Designing a minibinder against a MutT/nudix family phosphohydrolase

The target is a MutT/nudix family phosphohydrolase from the Microgenomates group, or possibly one domain of it.

Target sequence: MRTGNRASAVIIKDGQILLIHRKKDGHEYWVFPGGGVEDYETPEETMVREIKEETNQTILSFKPLFNEAFEVNGNGLRHNYFYSCQIDGAELLLTGEEASKQSEHDWYNPEWVELSEFPALEVLPERAKDKILAILKQ

Starting binder sequence: QSSLKKDGNGRLVPDEQRKIRKHFREALRDKNFASAIRVLKVLAENDPVLAEELLPEFIKAVQ

In silico complex, binder last:
């Protein structure tokens, strides 16, 4: 399966970080909101779209934070672009097409997580989690 | 380089068409003409029929 680059958002508000809680094939973990960059999108456009779909948040501002290289099925390196984002604080909802993709084998939901609890969660990608933890200690 | 799914006739499958039309419409609504142009360029290579269908909407929006 071929995949392109990804764009992901780091959203921190009121001592909490916004994550996507996943349960897939018996495995429970958290990921950053975001998704795959379409051929006709910039990473920023992807992030805006995915955040609205996955969390119902409107991004008010953002800035680049870092990117992480990853490899998919031997198709060479791809990049996951991370942005620090400010959002409008709307009610968390899984909207539209993302809501229709739920199943008992691939469930997910947006969730505010206390920053004090963030280190203990299995958050993927682990390297991105570690970079964010390092930034937060500064 | 394109990851867009196509049918046996070389047209984008319905789900891909729906997503790209939505992106295009939103780009025009927001006056993000660079983004709308990027859609048309991608379509010219991947589904010229759809590119031809959407071009008049772009032209009207920039007038």
């Amino acid at each position: 399966m071929r995949t392109g680059n990804r764009a992901s958002a780091v959203i921190i508000k009121d001592g909490q970080i916004l994550l996507i809680h996943r349960k897939k094939d018996g495995h429970e973990y958290w990921v950053f909101p975001g998704g795959g960059v379409e051929d006709y999108e910039t990473p920023e456009e992807t992030m805006v779209r995915e955040i609205k779909e996955e969390t119902n948040q409107t991004i008010l501002s953002f800035k680049p934070l870092f990117n992480e290289a990853f490899e998919v099925n031997g198709n060479g390196l791809r990049h996951n672009y991370f942005y620090s984002c400010q959002i409008d604080g709307a009610e968390l909802l899984l909207t539209g097409e993302e809501a229709s993709k739920q199943s008992e084998h691939d469930w997910y939901n947006p969730e505010w997580v206390e920053l004090s609890e963030f280190p203990a969660l299995e958050v993927l990608p682990e390297r991105a989690k570690d970079k964010i933890l390092a930034i937060l200690k500064q | 380089q394109s990851s867009l799914k196509k049918d046996g006739n070389g047209r984008l499958v319905p789900d891909e068409q729906r997503k790209i039309r939505k992106h295009f419409r939103e780009a025009l609504r927001d006056k993000n003409f660079a983004s709308a142009i990027r859609v048309l360029k991608v379509l010219a290579e991947n589904d010229p029929v759809l590119a031809e269908e959407l071009l008049p909407e772009f032209i009207k929006a920039v007038q």

All structures and binding effects here are computed predictions, with nothing measured in the lab.

1. What does S35Y do? The binder's S35, on helix 2, hydrogen-bonds to target E45. Result: The modelled interaction gets much stronger, and this variant becomes the baseline. Y35 packs against target Y40, E41 and E45 and hydrogen-bonds to E41. The binder also shifts, its K19 and K22 forming salt bridges with target E38 and E53, respectively. The ring probably supplies a packing surface that serine lacks while still offering a hydroxyl.

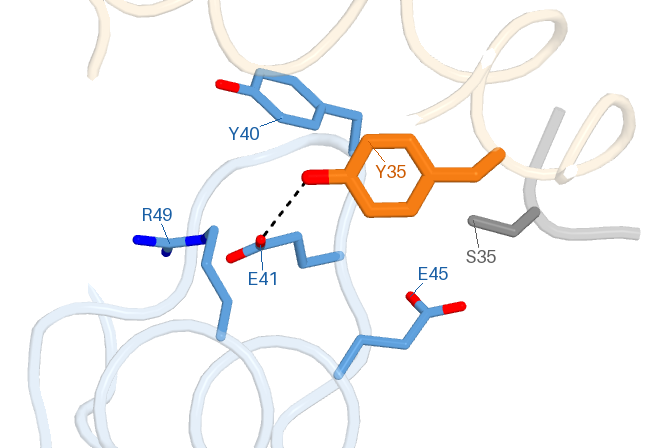
S35Y beside target Y40, E41, E45 and R49, with the old side chain in gray, the new one in orange and target residues in blue. The close-ups each come from a single predicted structure, whose polar contacts are dashed; the text follows the consensus of the predictions, so the two can differ.

2. Does V49A matter? The binder's V49 sits on helix 3, with no lasting target contact. Result: The variant scores level with the baseline, which stays. Alanine does not engage the target either, which may be why trimming this side chain makes little difference.

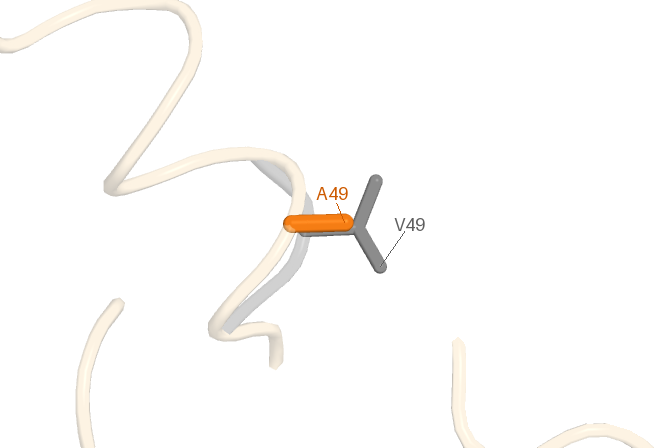
V49A, with no target residue near enough to show.

3. How do S3K, R38L and V39F fare together? Binder loop residue S3 hydrogen-bonds to target D39. On helix 2, R38 bonds to the backbone of target Y40 and pairs with target E45, while V39 rests against Y40. Result: The combination is computed to be highly unfavorable, and no reliable pose emerges. Leucine cannot make arginine's polar contacts, and phenylalanine may crowd target Y40, but the effects cannot be separated.

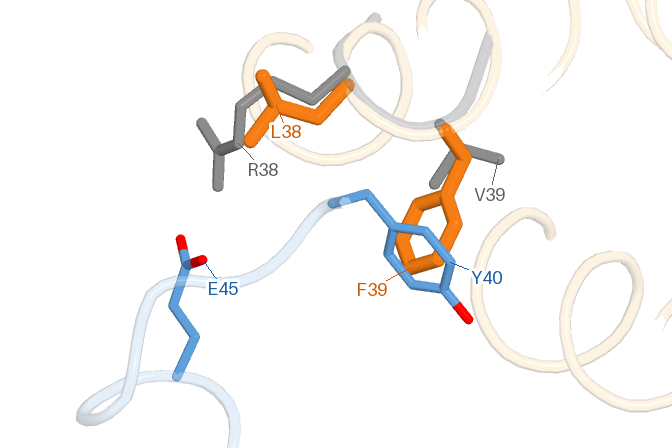
R38L and V39F near target Y40 and E45, with the variant laid onto the baseline pose.

4. What about L4A, H23N and V39R? Binder loop residue L4 grazes target E38 and D39. H23, on helix 1, packs against target E38, Y40 and R49 and hydrogen-bonds to Y40, which binder V39 also touches. Result: The variant scores far below the baseline and cannot be placed with confidence. Altering two neighbors of target Y40 is a plausible cause.

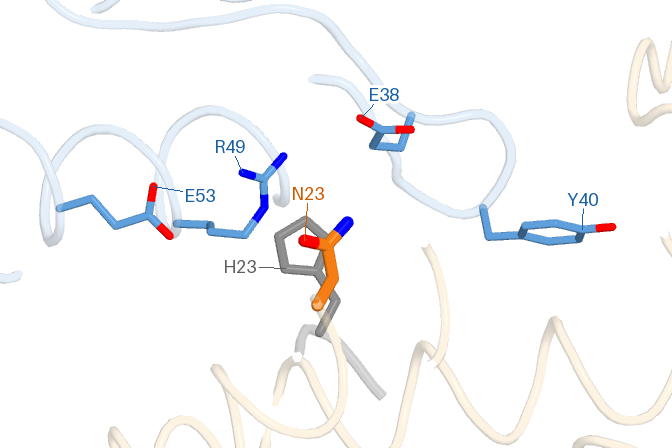
H23N with target E38, Y40, R49 and E53.

5. What follows from I20Y, K22R and R38K? On binder helix 1, I20 touches target Y40 and K22 pairs with target E53. Binder R38 holds target E45 and the Y40 backbone. Result: The modelled interaction gets much weaker. Y20 still meets target Y40, and R22 reaches both target E53 and E97. K38 keeps its salt bridge and touches target Y40 but loses the backbone hydrogen bond. That loss may matter, as may the added bulk at position 20.

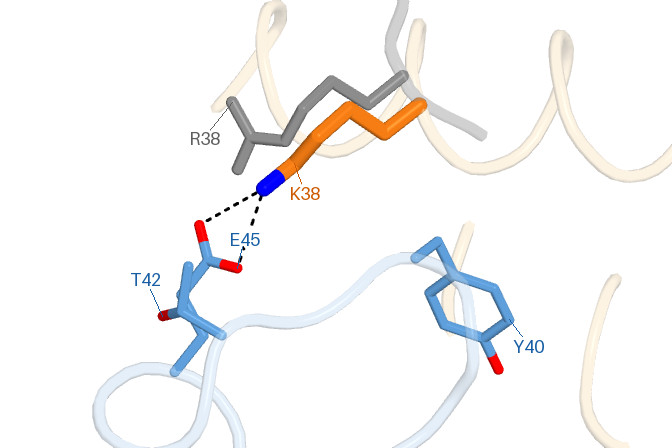
R38K with target Y40, T42 and E45.

6. How does the complex respond to E26A? On binder helix 1, E26 lies close to another negative charge, target E53. Result: Predicted binding is essentially unchanged, and the baseline keeps E26. Alanine removes the like-charge pairing and adds no contact, suggesting that any repulsion here costs little.

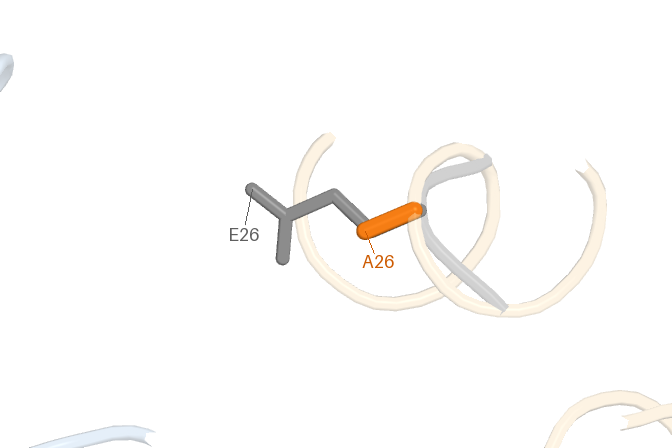
E26A, with no target residue within drawing range.

7. What happens with Q1Y, S2G and Y35Q? At the binder's tip, Q1 brushes target R2 and D39, and S2 hydrogen-bonds to D39. Binder Y35 lies against target Y40, E41 and E45. Result: These mutations are predicted to destabilize the complex greatly, leaving the pose uncertain. Losing the aromatic ring is a likely contributor, though glycine also removes the S2 hydroxyl.

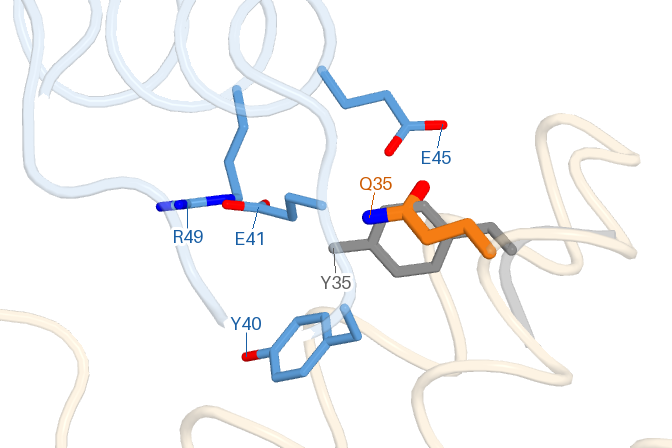
Y35Q with target Y40, E41, E45 and R49.

8. Where do K5S and Y35R lead? Binder loop residue K5 only skims target M1, whereas Y35 both packs against and hydrogen-bonds to target E41. Result: The pair scores far below the baseline, without a dependable pose. Arginine might seem suited to the nearby target glutamates, but its charge may be no substitute for the ring. K5S could also contribute.

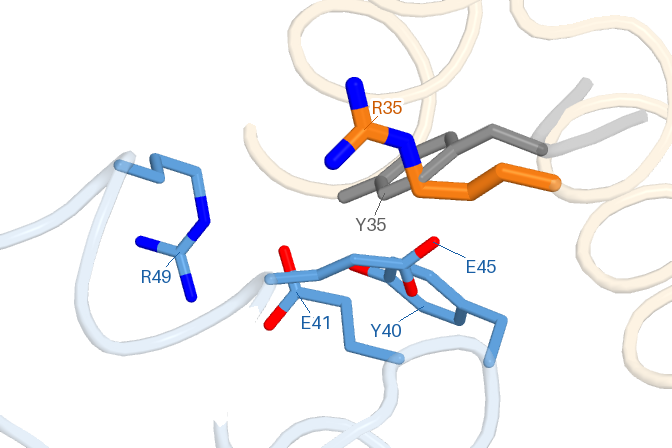
Y35R with target Y40, E41, E45 and R49.

9. What does V42K change? The binder's V42, on helix 2, sits against target D39 and Y40. Result: This single mutation is computed to be strongly unfavorable. Lysine still touches target D39 but forms no salt bridge and loses the Y40 contact. The position appears to need compact, nonpolar packing, even beside an acidic residue.

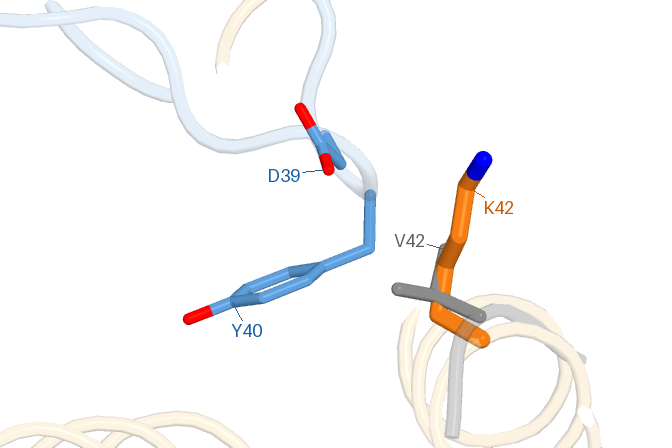
V42K with target D39 and Y40.

10. How do I20V and K60A compare with the baseline? Binder I20 leans on target Y40, while K60, on helix 3, has no regular partner. Result: The variant scores about the same and is not carried forward. Valine still reaches target Y40, so isoleucine's extra carbon seems dispensable.

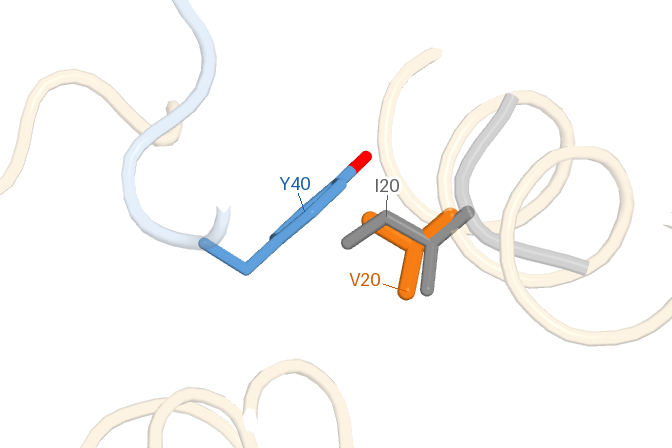
I20V beside target Y40.

11. What comes of K5L with H23W? Binder K5 lightly touches target M1, and H23 nestles among target E38, Y40 and R49. Result: The modelled interaction becomes far weaker, and the binder's placement is unresolved. Tryptophan may be too large to reproduce histidine's fit and hydrogen bond, although its effect is not isolated from K5L.

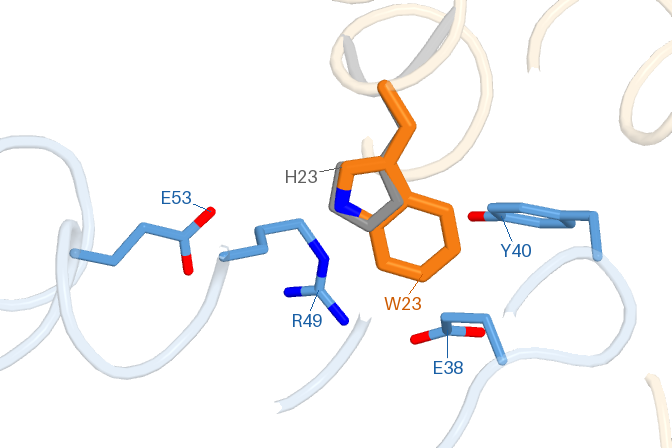
H23W near target E38, Y40, R49 and E53, with the variant laid onto the baseline pose.

12. What is the effect of L4Y and K22Y? Binder L4 has only glancing contact with target E38 and D39, while K22 forms a salt bridge with target E53. Result: Predicted binding holds steady, and the baseline stays. Y4 packs against target R2 and D39 and hydrogen-bonds to E38 and the D39 backbone, but Y22 hardly reaches target E53. Gains and losses may cancel, or both may be small.

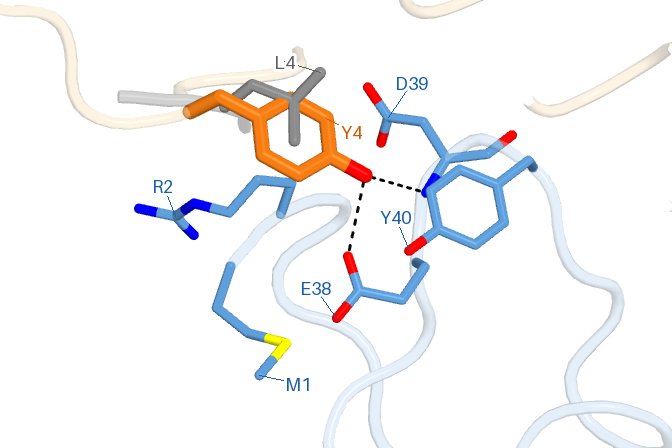
L4Y with target M1, R2, E38, D39 and Y40.

13. How about L4S, Y35S and E53A? Binder L4 grazes target E38 and D39, and Y35 covers target Y40, E41 and E45. The binder's own E53, on helix 3, makes no steady contact. Result: The set is computed to be very unfavorable. S4 and A53 do not engage the target, and S35 returns to its hydrogen bond with target E45. The pose shifts, and binder K19 loses target E38. This largely reverses the first variant, pointing to the missing tyrosine.

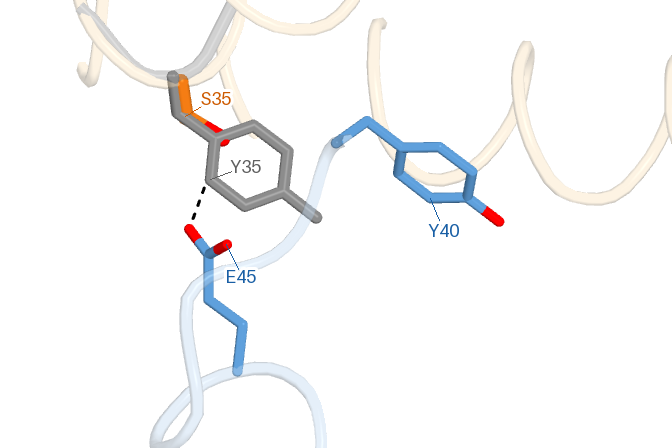
Y35S near target Y40 and E45, with the old binder laid onto the new pose.

14. What do L4A, I20V and P48K do together? Binder L4 skims target E38 and D39, I20 packs against target Y40, and P48, on helix 3, has no stable target contact. Result: The variant scores above the baseline and replaces it. Binder A4, L12 and V42 now pack against target M1, while V20 only brushes M1 and Y40. The smaller side chains may make room for the methionine. K48 makes no lasting contact, but an indirect contribution is possible.

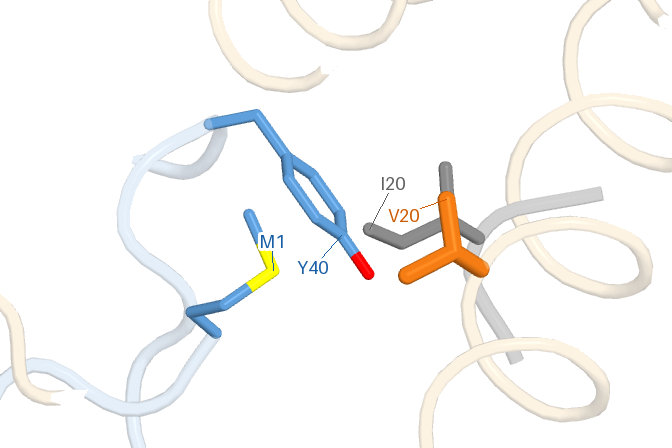
I20V with target M1 and Y40.

15. How do R38A and A51Y play out? Binder R38 packs against target Y40, bonds to its backbone and pairs with target E45. A51, on helix 3, is outside the interface. Result: The pair is predicted to destabilize the complex severely, and no trustworthy pose is found. Alanine can replace none of arginine's polar contacts, making R38A the likelier cause.

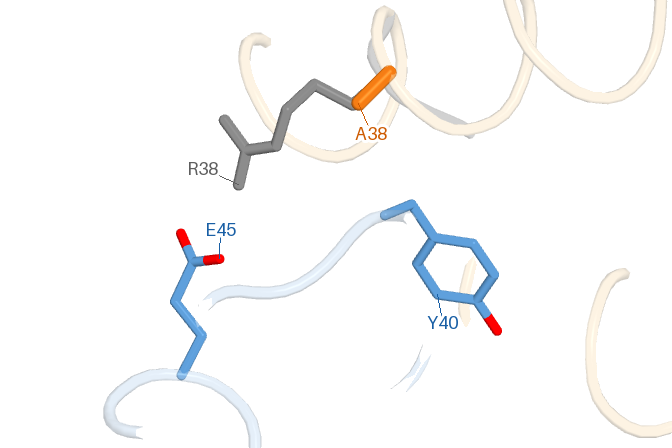
R38A near target Y40 and E45, with the variant laid onto the baseline pose.

16. What if S2K, S3Q and H23D are combined? Binder S2 hydrogen-bonds to target D39, S3 pairs backbone to backbone with target R2, and H23 hydrogen-bonds to target Y40 and R49. Result: The variant scores far below the baseline, with no clear binding arrangement. Aspartate could attract target R49, but it removes a ring and adds negative charge beside an acidic surface. The loop mutations may also hurt.

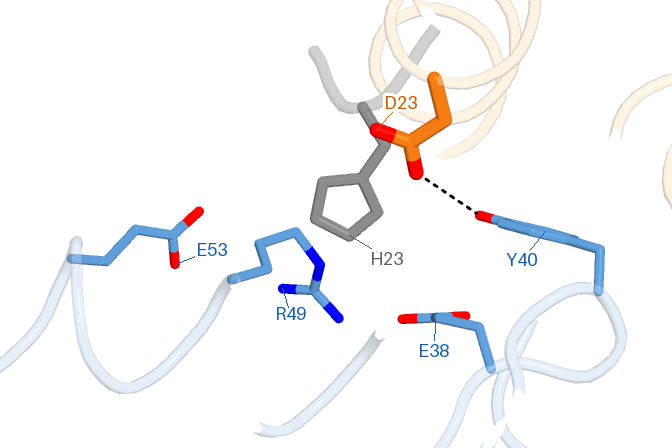
H23D with target E38, Y40, R49 and E53.

17. What do K19E and E26L bring? On binder helix 1, K19 packs and forms a salt bridge with target E38, near the positive target R2. Binder E26 sits near target E53. Result: The modelled interaction weakens sharply, and the pose is in doubt. Since removing the E26 charge was neutral earlier, the likelier problem is E19 repelling target E38, though leucine is not tested alone.

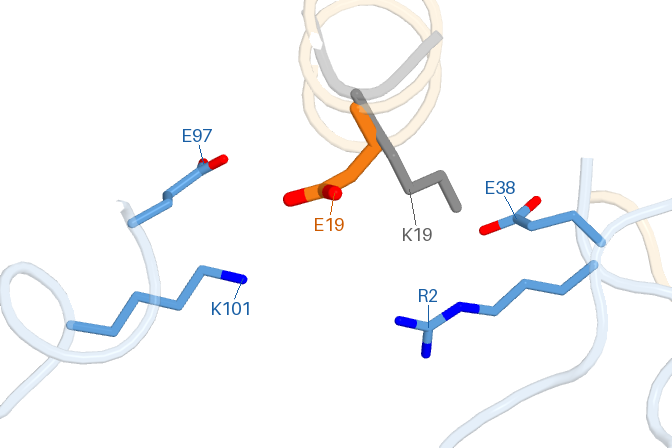
K19E with target R2, E38, E97 and K101.

18. How does the design fare with K5A and A51F? In this baseline, neither binder K5 in the loop nor A51 on helix 3 keeps a target contact. Result: The pair is predicted to stabilize the complex and is carried forward. A5 packs against target M1, and binder V20 settles against target Y40. F51 stays out of the interface, so contacts do not explain any part it plays. Closer nonpolar packing may account for the gain.

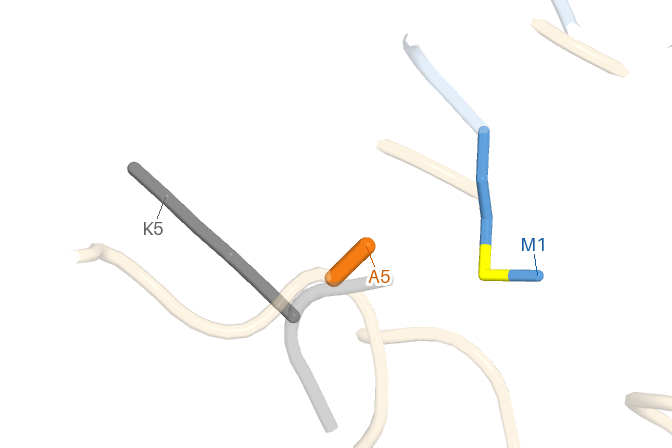
K5A beside target M1.

The best design overall is variant 18, which carries L4A, K5A, I20V, S35Y, P48K and A51F. It scores far above the start, and its interface is predicted with confidence.

Final binder sequence: QSSAAKDGNGRLVPDEQRKVRKHFREALRDKNFAYAIRVLKVLAENDKVLFEELLPEFIKAVQ

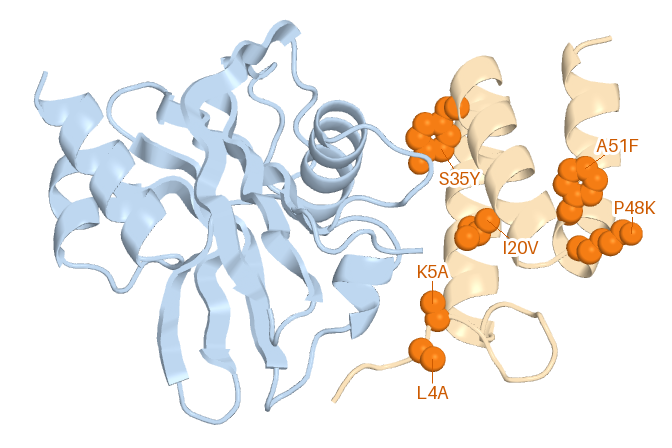
The final complex, with the target in pale blue, the binder in pale orange and side chains that differ from the start as orange spheres.

The predictions favor a binder built around target Y40 and its acidic neighbors. The clearest preferences are tyrosine at binder position 35, for packing and a hydrogen bond to target E41, and nonpolar valine over lysine at 42. Binder V20, V39, H23 and R38 complete the surroundings of Y40, with histidine also bonding to target R49 and arginine pairing with target E45. A positive side chain at binder position 19 appears to suit target E38, and alanines at 4 and 5 accompany added packing around target M1. Evidence for these latter positions comes from combined mutations, so it is less certain.

The predictions argue against variants that replace binder Y35, H23 or R38, put bulky or charged side chains at 39, or reverse the charge at 19. Adding positive charge is no shortcut on this acidic surface when it costs packing against target Y40.